Contacts and side-chain chemistry at an antibody interface on a DUF4936 family protein

The target was a DUF4936 family protein from Burkholderiales, and the chemical problem lay in how mixed its binding site was. Helices presented small nonpolar side chains, a leucine and some neutral polar groups, along with one acidic and one basic residue. Nearby loops added prolines, a glycine and other small residues. A binder therefore had to cover shallow greasy ground while also answering two opposite charges, since a charge buried without a partner is costly. The binder was an antibody Fv, a heavy-chain and a light-chain variable domain.

Structures and binding effects alike were computed, never measured, so each outcome below is a plausible prediction and no more.

Target sequence: MKGAAPYGPVRLYVYFKLSLEQAQAWRERWRSAAQQAAATVPGVQLSLSERPEAHMTWMESYRAATPAQMADAEALMARSLMELGVERHREVFVETYRVG
Starting antibody sequence: VH: EVQLQESGPSLVKPSQTLSLTCSVTGDSVTSDYWSWIRKFPGNKLEYMGYIDTEGDTNYHPSLKSRISITRDTSKNQHYLQLSSVTTEDTATYYCANVQGKYWGEGTLVTVSA VL: DIVLTQSPATLSVTPGDSVSLSCRASQSIDLAVHWYQQKSHESPRLLIKYSDMLISGIPSRFSGSGSGTDFTLSINSVETEDFGMYFCQQVYNGRFTFGGGTKLEIK

The predicted pose of the binder on its target:
């Protein structure tokens, strides 16, 4: 992402498995929750990636201006998705290089 | 440990520009979102606006025509300017980070003829 | 515009009492409320973020609850150091509007 993002170098990835039926039932609810979290915590961008196999894997990708903003956004999403009942796996990376 | 300190004149005449400085220690002024809040007589708080890590600003719409928030990265400071003040702008002015964890001590500014 | 209405305006209590302070939003704001304490001649201190998340270092006698339009700050067994002003703040739409405050005072 060239020169446009006001985000720090830390990236948070949260992934979890769910059924294909759950993914269909919850996709719009996920989008609504993500839009609200991004509106509530300034400086945050969220995206969702999906990998359909025998099961669905969802991966949330978080970018934020500060670590505190990132943590707040993830906490709001975890609370919004509590009823989905999935085990969230959290992985933190530091971006050390970007082509540009 | 992050510390914030407001500074500037305590008395400003009507129609002048109020100018305040927030000095940041313990962190870089480019590493957080920094905001200005004021407390009026009668204990009413107003969120005025903030400057983000890229230097872009977000202002309360009622102040947008009169407010400017800027920064100087070499001095590790950010600034409030509020133009065309009236006695209704008399308040205690605070700088804070956007998430509300760090606050300056506040500085009283009186607008009086 | 989102308006936050805090009630009561003043709450007079004896140390040891348990109290609840109300913040009502003019529209649903999900969980997007922070709570602050401000003692006389001090800066605001953040107590609770996002309705119920207690800030590290704040005593556990403070707690928050609510979602949508009705939010509550609770203090279990008020201590003399707790007297002062309490403000809610909406963080829903980037305006960061504060409520009018509740004064907690000794009876």
């Amino acid at each position: 992402m060239k020169g446009a993002a006001p985000y720090g170098p830390v990236r948070l990835y949260v992934y979890f498995k769910l059924s294909l039926e759950q993914a269909q039932a919850w996709r719009e609810r996920w989008r609504s929750a993500a839009q609200q979290a991004a509106a509530t915590v300034p400086g945050v961008q969220l995206s969702l990636s999906e990998r359909p196999e025998a099961h669905m894997t969802w991966m949330e990708s978080y970018r934020a201006a500060t670590p505190a903003q990132m943590a707040d956004a993830e906490a709001l999403m975890a609370r919004s998705l509590m009823e989905l009942g999935v085990e969230r796996h959290r992985e933190v990376f530091v971006e050390t290089y970007r082509v540009g | 440990e992050v510390q914030l300190q407001e500074s500037g004149p305590s008395l400003v005449k009507p129609s002048q520009t109020l100018s305040l400085t927030c000095s940041v220690t313990g962190d870089s002024v480019t590493s957080d979102y920094w905001s200005w809040i004021r407390k009026f007589p009668g204990n009413k708080l107003e969120y005025m606006g903030y400057i983000d890590t890229e230097g872009d600003t977000n202002y309360h719409p009622s102040l947008k025509s009169r407010i400017s928030i800027t920064r100087d990265t070499s001095k590790n400071q950010h600034y409030l300017q509020l133009s065309s003040v009236t006695t209704e702008d008399t308040a205690t002015y605070y700088c804070a980070n956007v998430q509300g964890k760090y606050w300056g001590e506040g500085t009283l500014v009186t607008v009086s003829a | 515009d989102i308006v936050l209405t805090q009630s009561p305006a003043t709450l007079s209590v004896t140390p040891g009492d348990s109290v609840s302070l109300s913040c009502r939003a003019s529209q649903s704001i999900d969980l997007a409320v922070h709570w602050y304490q401000q003692k006389s001649h001090e800066s605001p201190r953040l107590l609770i973020k996002y309705s119920d998340m207690l800030i590290s270092g704040i005593p556990s006698r403070f707690s928050g609850s609510g979602s949508g339009t009705d939010f509550t700050l609770s203090i279990n067994s008020v201590e003399t150091e707790d007297f002062g002003m309490y403000f809610c703040q909406q963080v829903y739409n980037g305006r960061f509007t504060f409520g009018g405050g509740t004064k907690l005072e000794i009876k």

Antibody residues are numbered sequentially along each chain as shown, not by an antibody numbering scheme. Each mutant was compared with the parent sequence, meaning the best design up to that point.

In the starting model, heavy-chain Tyr33 lay against target Pro42 and Ala65, and heavy-chain Glu54 against target Pro6. The Thr53 side chain beside it hydrogen-bonded to the backbone of Pro6. Heavy-chain Gln99 reached target Ala68, Gln69 and Asp72. On the light chain, Lys49 and Tyr50 both engaged target Asp72, Asp52 formed a salt bridge with target Arg79, and Tyr92 hydrogen-bonded to target Gln36.

The first mutant combined heavy-chain Ser31Leu and Gln99Asp, and the modelled interaction got much weaker. Ser31, in CDR-H1, had only grazed target Thr66. Gln99, in CDR-H3, had hydrogen-bonded to the backbone of target Ala68 and to target Asp72, while also covering Ala68 and Gln69. No dependable pose came out for the mutant, so its new contacts are unknown. A likely problem is that Asp99 would place a negative charge near the target's own acid, Asp72. The parent sequence was kept.

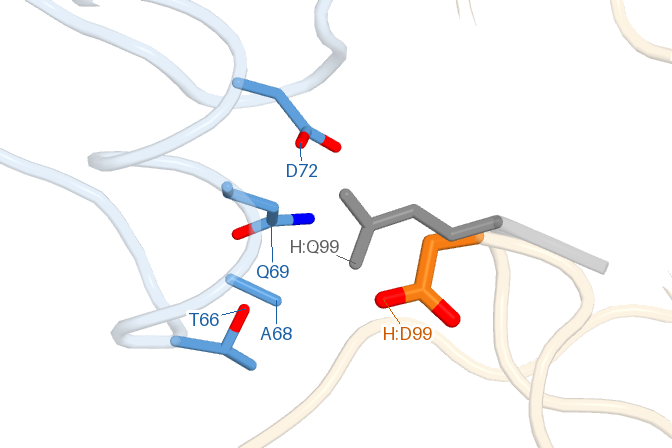
Heavy-chain Gln99Asp, with the old side chain in gray, the new one in orange and target residues Thr66, Ala68, Gln69 and Asp72 in blue. Here and below, any dashes link polar atoms that lie close in one sampled model; the text counts only contacts that most of the models share.

Next came heavy-chain Asp32Glu with light-chain Tyr92Phe, a pair that left the modelled interaction about as strong as before. In CDR-H1, residue 32 brushed target Thr66 both before and after. In CDR-L3, Phe92 kept its contact with target Gln36 but lost the hydrogen bond, as expected when tyrosine gives up its hydroxyl. The near-tie suggests that this bond contributed little, though the accompanying mutation could have masked a cost. The parent sequence stayed in place.

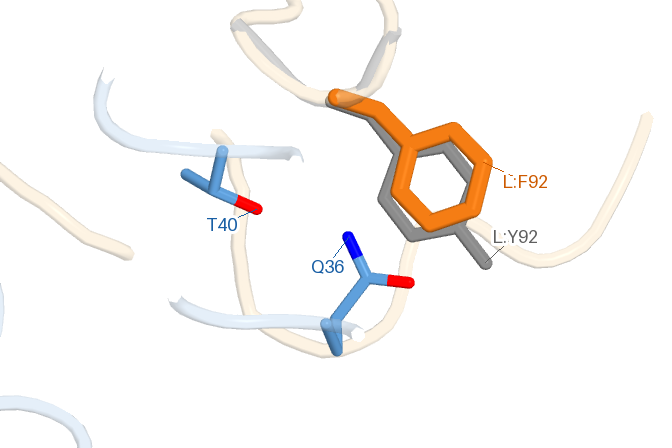
Light-chain Tyr92Phe beside target residues Gln36 and Thr40.

Light-chain Leu31Val and Tyr50Asn were then tested together, and the modelled interaction got much weaker. Leu31, in CDR-L1, had rested on target Arg79. Tyr50, in CDR-L2, had covered target Thr40, Asp72 and Leu76 and hydrogen-bonded to Asp72. The mutant had no trustworthy pose to compare. Asparagine is polar but smaller than tyrosine and has no aromatic ring, so it probably could not cover the same mixed surface. The parent sequence did not change.

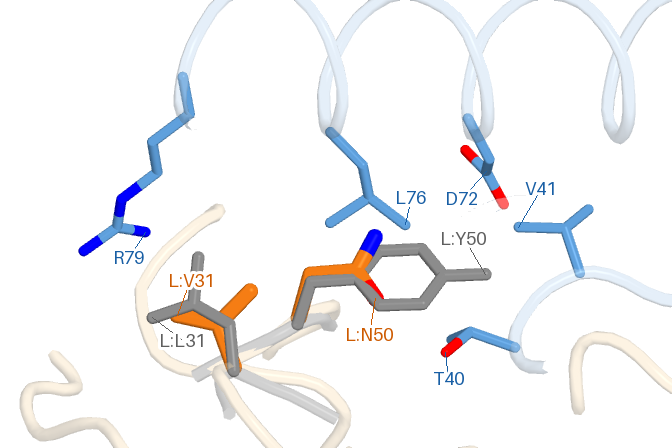
Light-chain Tyr50Asn and Leu31Val, laid onto the earlier design's pose, near target residues Thr40, Val41, Asp72, Leu76 and Arg79.

Another mutant carried heavy-chain Tyr50Ala and Glu54Arg plus light-chain Leu31Ile; its modelled interaction was much weaker. Heavy-chain Tyr50 had only skimmed target Pro42, Glu54 had lain on target Pro6, and light-chain Leu31 had sat against target Arg79. The binding arrangement could not be predicted reliably. Two mutations were drastic, one removing an aromatic ring and the other reversing a charge, but the test could not separate them. The parent sequence was retained.

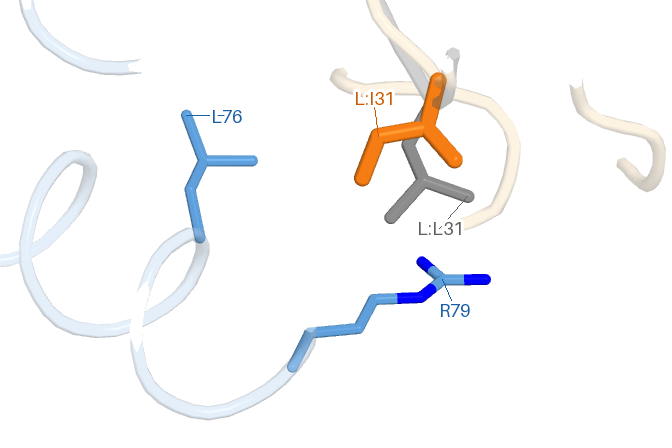
Light-chain Leu31Ile near target residues Leu76 and Arg79.

With heavy-chain Gln99Arg and light-chain Asn93Lys, the modelled interaction got stronger, and this mutant became the new parent sequence. Arg99 still covered target Ala68 and now formed a salt bridge with target Asp72, replacing the hydrogen bonds of Gln99. In CDR-L3, residue 93 went from no steady contact to resting on target Ala39, with a hydrogen bond between the two backbones. Opposite charges at Arg99 and Asp72 offer a sensible reason for the gain, but Asn93Lys may have shared in it.

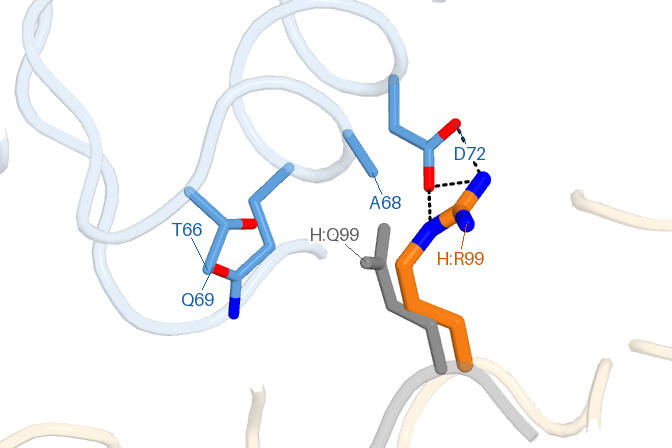
Heavy-chain Gln99Arg near target residues Thr66, Ala68, Gln69 and Asp72.

Heavy-chain Glu54Asp and light-chain Asp30Glu followed, and the modelled interaction got weaker. Both positions kept their listed contacts: residue 54, in CDR-H2, still met target Pro6, and residue 30, in CDR-L1, still met target Gln36. Each mutation preserved the charge and altered only side-chain length, by one carbon. The contacts therefore do not explain the loss, nor do they show which mutation caused it. The parent sequence was unchanged.

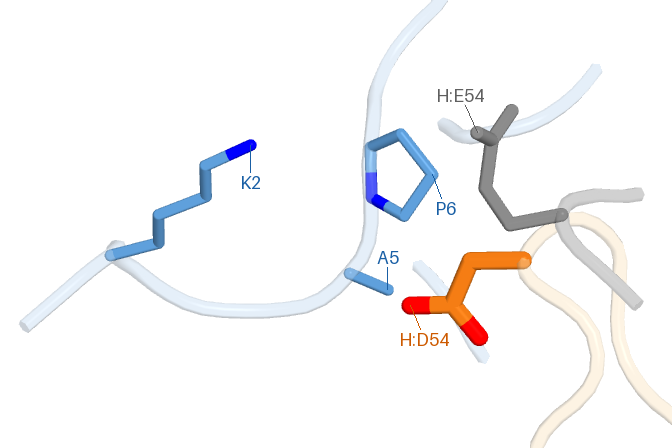
Heavy-chain Glu54Asp near target residues Lys2, Ala5 and Pro6.

Heavy-chain Tyr33Thr and Arg99Trp were introduced together, and the modelled interaction got much weaker. Tyr33 had spread over target Pro42, Ala65 and Gln69, while Arg99 had touched Ala68 and paired with Asp72. No firm pose was available for the replacements. Threonine offers far less surface than tyrosine, and tryptophan cannot supply arginine's positive charge, so either mutation could plausibly have done harm. The parent sequence was kept.

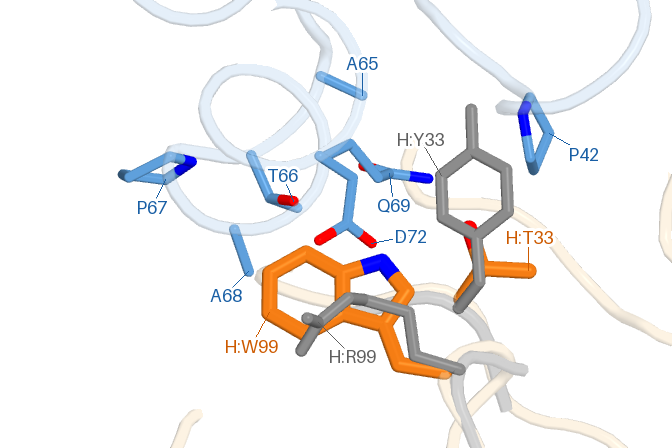
Heavy-chain Arg99Trp and Tyr33Thr, laid onto the earlier design's pose, near target residues Pro42, Ala65, Thr66, Pro67, Ala68, Gln69 and Asp72.

The next mutant had three heavy-chain mutations, Tyr33Leu, Glu54Asp and Val98Phe, and again the modelled interaction got much weaker. Before the change, Tyr33 covered target Pro42, Ala65 and Gln69, Glu54 met target Pro6, and Val98 in CDR-H3 just touched Pro42. The mutant's own contacts could not be assigned with confidence. Leucine is greasy but lacks tyrosine's aromatic ring and hydroxyl, which may have mattered, although the other two mutations remain possible causes. The parent sequence held.

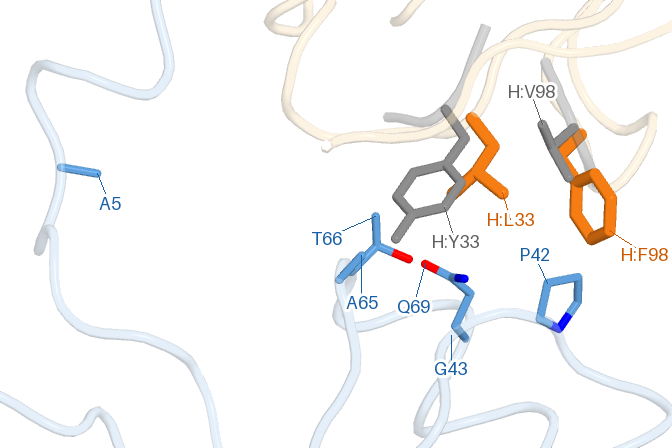
Heavy-chain Tyr33Leu and Val98Phe near target residues Ala5, Pro42, Gly43, Ala65, Thr66 and Gln69.

Heavy-chain Glu54Asp and Arg99Ser were joined with light-chain Val91Thr, and the modelled interaction got much weaker. Arg99 had supplied the salt bridge to target Asp72 and the contact with Ala68; Glu54 had met target Pro6; Val91, in CDR-L3, had lightly touched target Ala39 and Thr40. The model gave no secure placement for the new side chains. Serine is short and uncharged, so losing the charge pairing is a reasonable, though unisolated, explanation. The parent sequence remained.

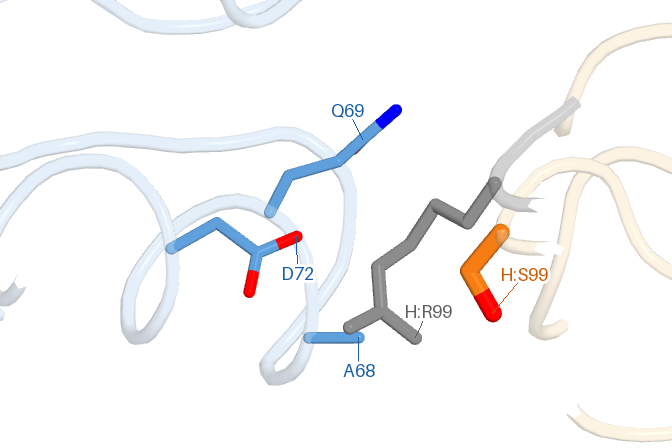
Heavy-chain Arg99Ser near target residues Ala68, Gln69 and Asp72.

Heavy-chain Thr53Val and Glu54Asp, along with light-chain Val91Ser, gave a modelled interaction that was much weaker. Thr53 had made slight contact with target Pro6, Ala65 and Thr66, next to Glu54 on Pro6, and Val91 had grazed Ala39 and Thr40. Again the pose was too uncertain to read. Valine removes threonine's hydroxyl and serine makes position 91 smaller and more polar, but no single cause can be named. The parent sequence was retained.

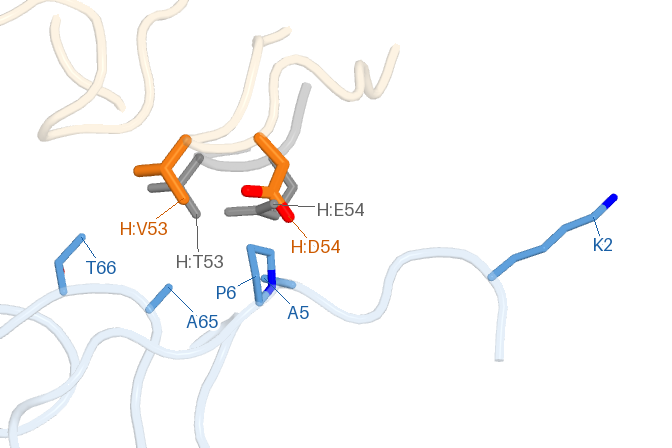
Heavy-chain Thr53Val and Glu54Asp near target residues Lys2, Ala5, Pro6, Ala65 and Thr66.

Heavy-chain Val98Leu was combined with light-chain Ala32Gly and Gly94Asn, and the modelled interaction got stronger, giving a new parent sequence. Leu98 touched target Pro42 as lightly as Val98 had. In CDR-L1, Gly32 kept only a faint contact with target Thr40, where Ala32 had rested more firmly. Asn94, in CDR-L3, newly grazed Ala39 and Pro42, and the unchanged light-chain Tyr92 regained its contact with Gln36. These modest shifts do not fully explain the gain or assign it to one mutation.

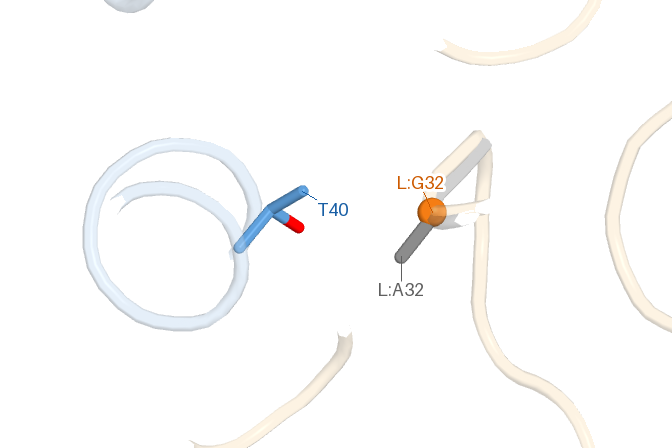
Light-chain Ala32Gly beside target residue Thr40.

Heavy-chain Tyr33Trp and Leu98Met were tried next, and the modelled interaction got much weaker. Tyr33 had covered target Pro42, Ala65 and Gln69, and Leu98 had brushed Pro42. The mutant yielded no pose firm enough to interpret. Tryptophan is aromatic but bulkier than tyrosine, so it may not have fitted the same space; Leu98Met could also have contributed. The parent sequence stayed as it was.

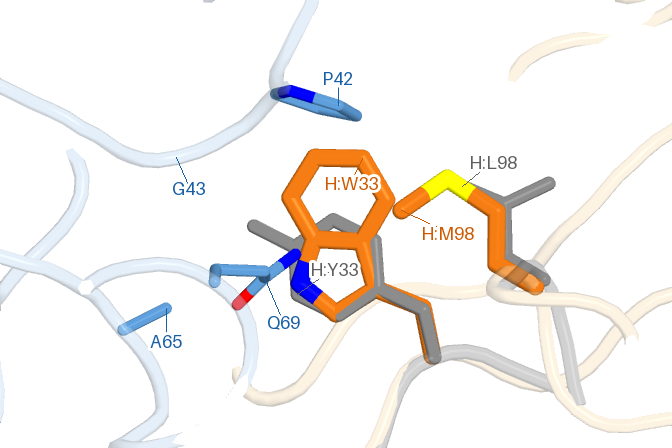
Heavy-chain Tyr33Trp and Leu98Met, laid onto the earlier design's pose, near target residues Pro42, Gly43, Ala65 and Gln69.

Light-chain Asp30Gly and Asp52Glu made the modelled interaction stronger, and the mutant became the parent sequence. At position 30, in CDR-L1, the contact with target Gln36 shrank to a light touch. At position 52, in CDR-L2, glutamate kept both the packing and the salt bridge that aspartate had made with target Arg79. The longer acid evidently suited this basic residue, but the contacts do not show whether it, the loss of Asp30 or both produced the gain.

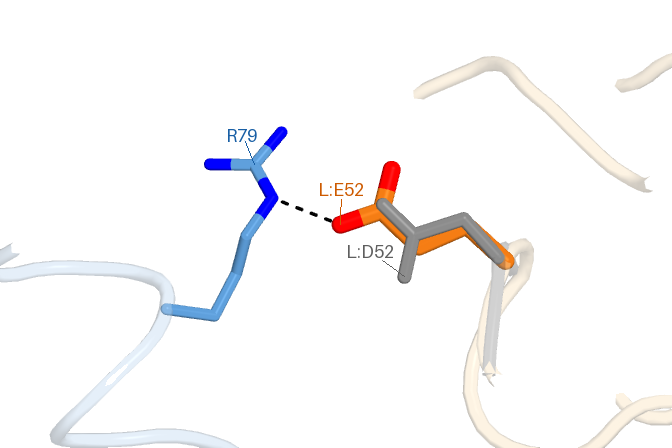
Light-chain Asp52Glu beside target residue Arg79.

Heavy-chain Glu54Val and light-chain Val91Lys were paired, and the modelled interaction got weaker. Val54 still lay on target Pro6, and Lys91 still only skimmed the target, at Ala39 and Thr40. Elsewhere, heavy-chain Tyr33 lost its contacts with Pro42 and Gln69, and light-chain Tyr92 lost Gln36, while heavy-chain Leu98 and light-chain Phe96 gained Pro42. The lost tyrosine contacts may account for the decline, though neither mutation can be singled out. The parent sequence was kept.

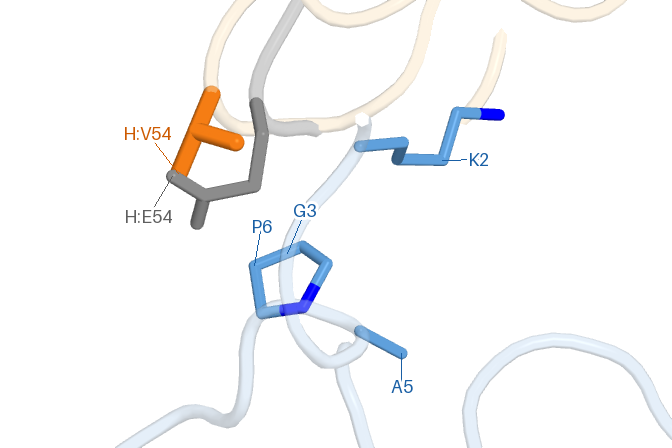
Heavy-chain Glu54Val near target residues Lys2, Gly3, Ala5 and Pro6.

A mutant with heavy-chain Glu54Lys and light-chain Lys93Trp also had a weaker modelled interaction. Lys54 lost the steady contact that Glu54 had made with target Pro6. Trp93 merely touched target Ala39, without the backbone hydrogen bond present at Lys93. Heavy-chain Leu98 gained contact with Pro42, evidently too little to compensate. Lost contacts at both mutated positions fit the result, but their separate costs are unknown. The parent sequence did not change.

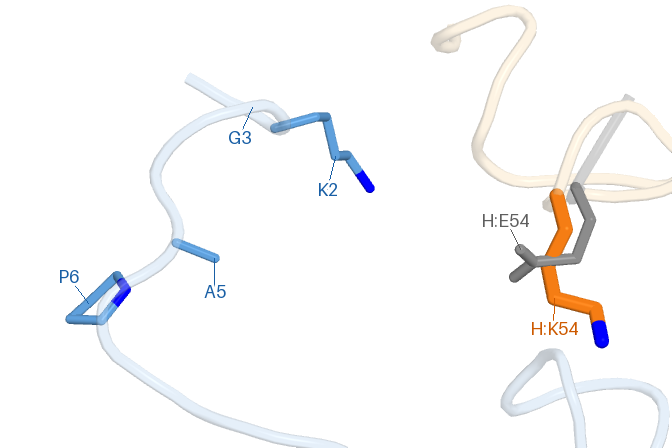
Heavy-chain Glu54Lys near target residues Lys2, Gly3, Ala5 and Pro6.

Heavy-chain Asp56Gln and Arg99Lys, with light-chain Tyr92His, left the modelled interaction much weaker. Lys99 kept the salt bridge to target Asp72 but lost arginine's contact with Ala68. Gln56, in CDR-H2, lost a faint touch on target Lys2, and His92 only grazed residues that Tyr92 had covered. Heavy-chain Tyr33 also lost Pro42, and Glu54 lost Pro6. Positive charge at position 99 was apparently not sufficient by itself, although three mutations shared this loss. The parent sequence was retained.

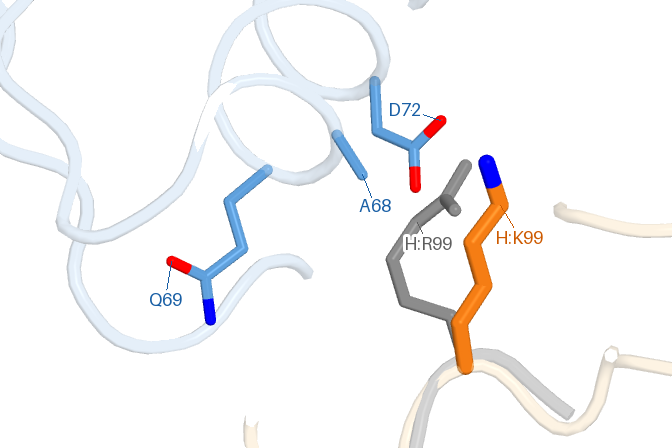
Heavy-chain Arg99Lys near target residues Ala68, Gln69 and Asp72.

Heavy-chain Ser31Leu and light-chain Leu31Gly together left the modelled interaction about the same. Heavy-chain residue 31 still only brushed target Thr66. Light-chain Gly31 gave up leucine's packing on target Leu76 for faint touches on Gln36, Thr40 and Arg79. Nearby, the light-chain Tyr50 backbone gained a hydrogen bond to Arg79, Met53 reached Arg79, and Tyr92 reached Thr40. Those new contacts may have offset the lost leucine. The parent sequence was not replaced.

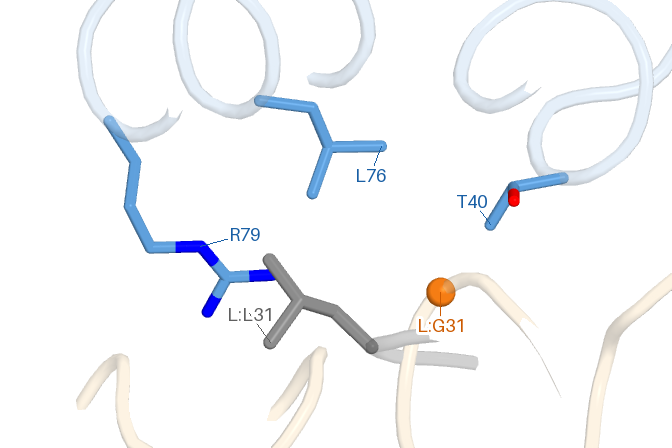
Light-chain Leu31Gly near target residues Thr40, Leu76 and Arg79.

The best design overall was therefore the mutant that introduced light-chain Asp30Gly and Asp52Glu. It also carried heavy-chain Val98Leu and Gln99Arg and light-chain Ala32Gly, Asn93Lys and Gly94Asn. Its modelled interaction was much stronger than that of the starting antibody, and its predicted interface was confident.

Best design sequence: VH: EVQLQESGPSLVKPSQTLSLTCSVTGDSVTSDYWSWIRKFPGNKLEYMGYIDTEGDTNYHPSLKSRISITRDTSKNQHYLQLSSVTTEDTATYYCANLRGKYWGEGTLVTVSA VL: DIVLTQSPATLSVTPGDSVSLSCRASQSIGLGVHWYQQKSHESPRLLIKYSEMLISGIPSRFSGSGSGTDFTLSINSVETEDFGMYFCQQVYKNRFTFGGGTKLEIK

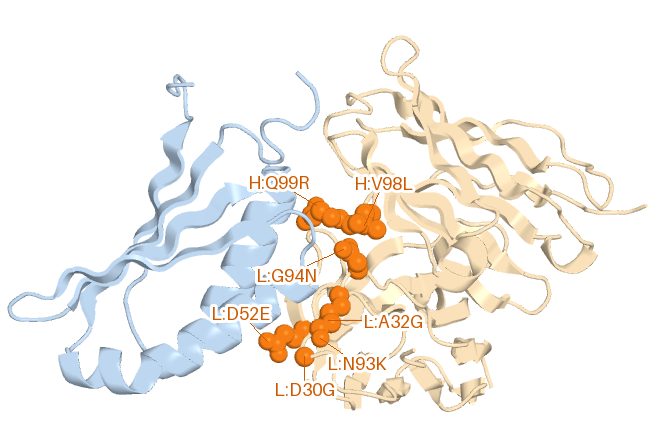
The whole final complex, with the target in pale blue, the binder in pale orange and the side chains that differ from the start as orange spheres.

Taken together, the predictions favored a binder that matched the target's two charges and covered the small residues around them. For target Asp72, they favored arginine at heavy-chain position 99, supported by light-chain Lys49 and Tyr50. Aspartate, tryptophan, serine and lysine at position 99 all appeared in much weaker mutants, so both positive charge and contact with Ala68 seemed useful, though every one of those tests included other mutations. For target Arg79, an acid at light-chain position 52 was favored; glutamate kept the salt bridge and was part of an improved design.

Heavy-chain Tyr33 was best left as tyrosine to cover Pro42, Ala65 and Gln69, since threonine, leucine and tryptophan each accompanied a large predicted loss. Keeping heavy-chain Glu54 was also the safer choice: no replacement there came with a gain, even when contact with Pro6 survived. Light-chain Tyr50 suited a surface that was both greasy and polar, and asparagine there came with a large loss. At light-chain position 92, an aromatic ring against Gln36 seemed to matter more than the tyrosine hydroxyl, because phenylalanine roughly held its ground while histidine fell within a much weaker mutant.

Other positions call for more caution. Lysine at light-chain position 93 accompanied a gain, and its contact with Ala39 ran partly through the backbone. Light-chain Leu31 was not clearly essential, since glycine was tolerated in one pairing. What the predictions advised against was placing an acid near Asp72, removing the charge partner of either Asp72 or Arg79, or trading Tyr33 for a smaller or bulkier side chain. Because mutations were always tested in combination, these remain preferences to test one at a time.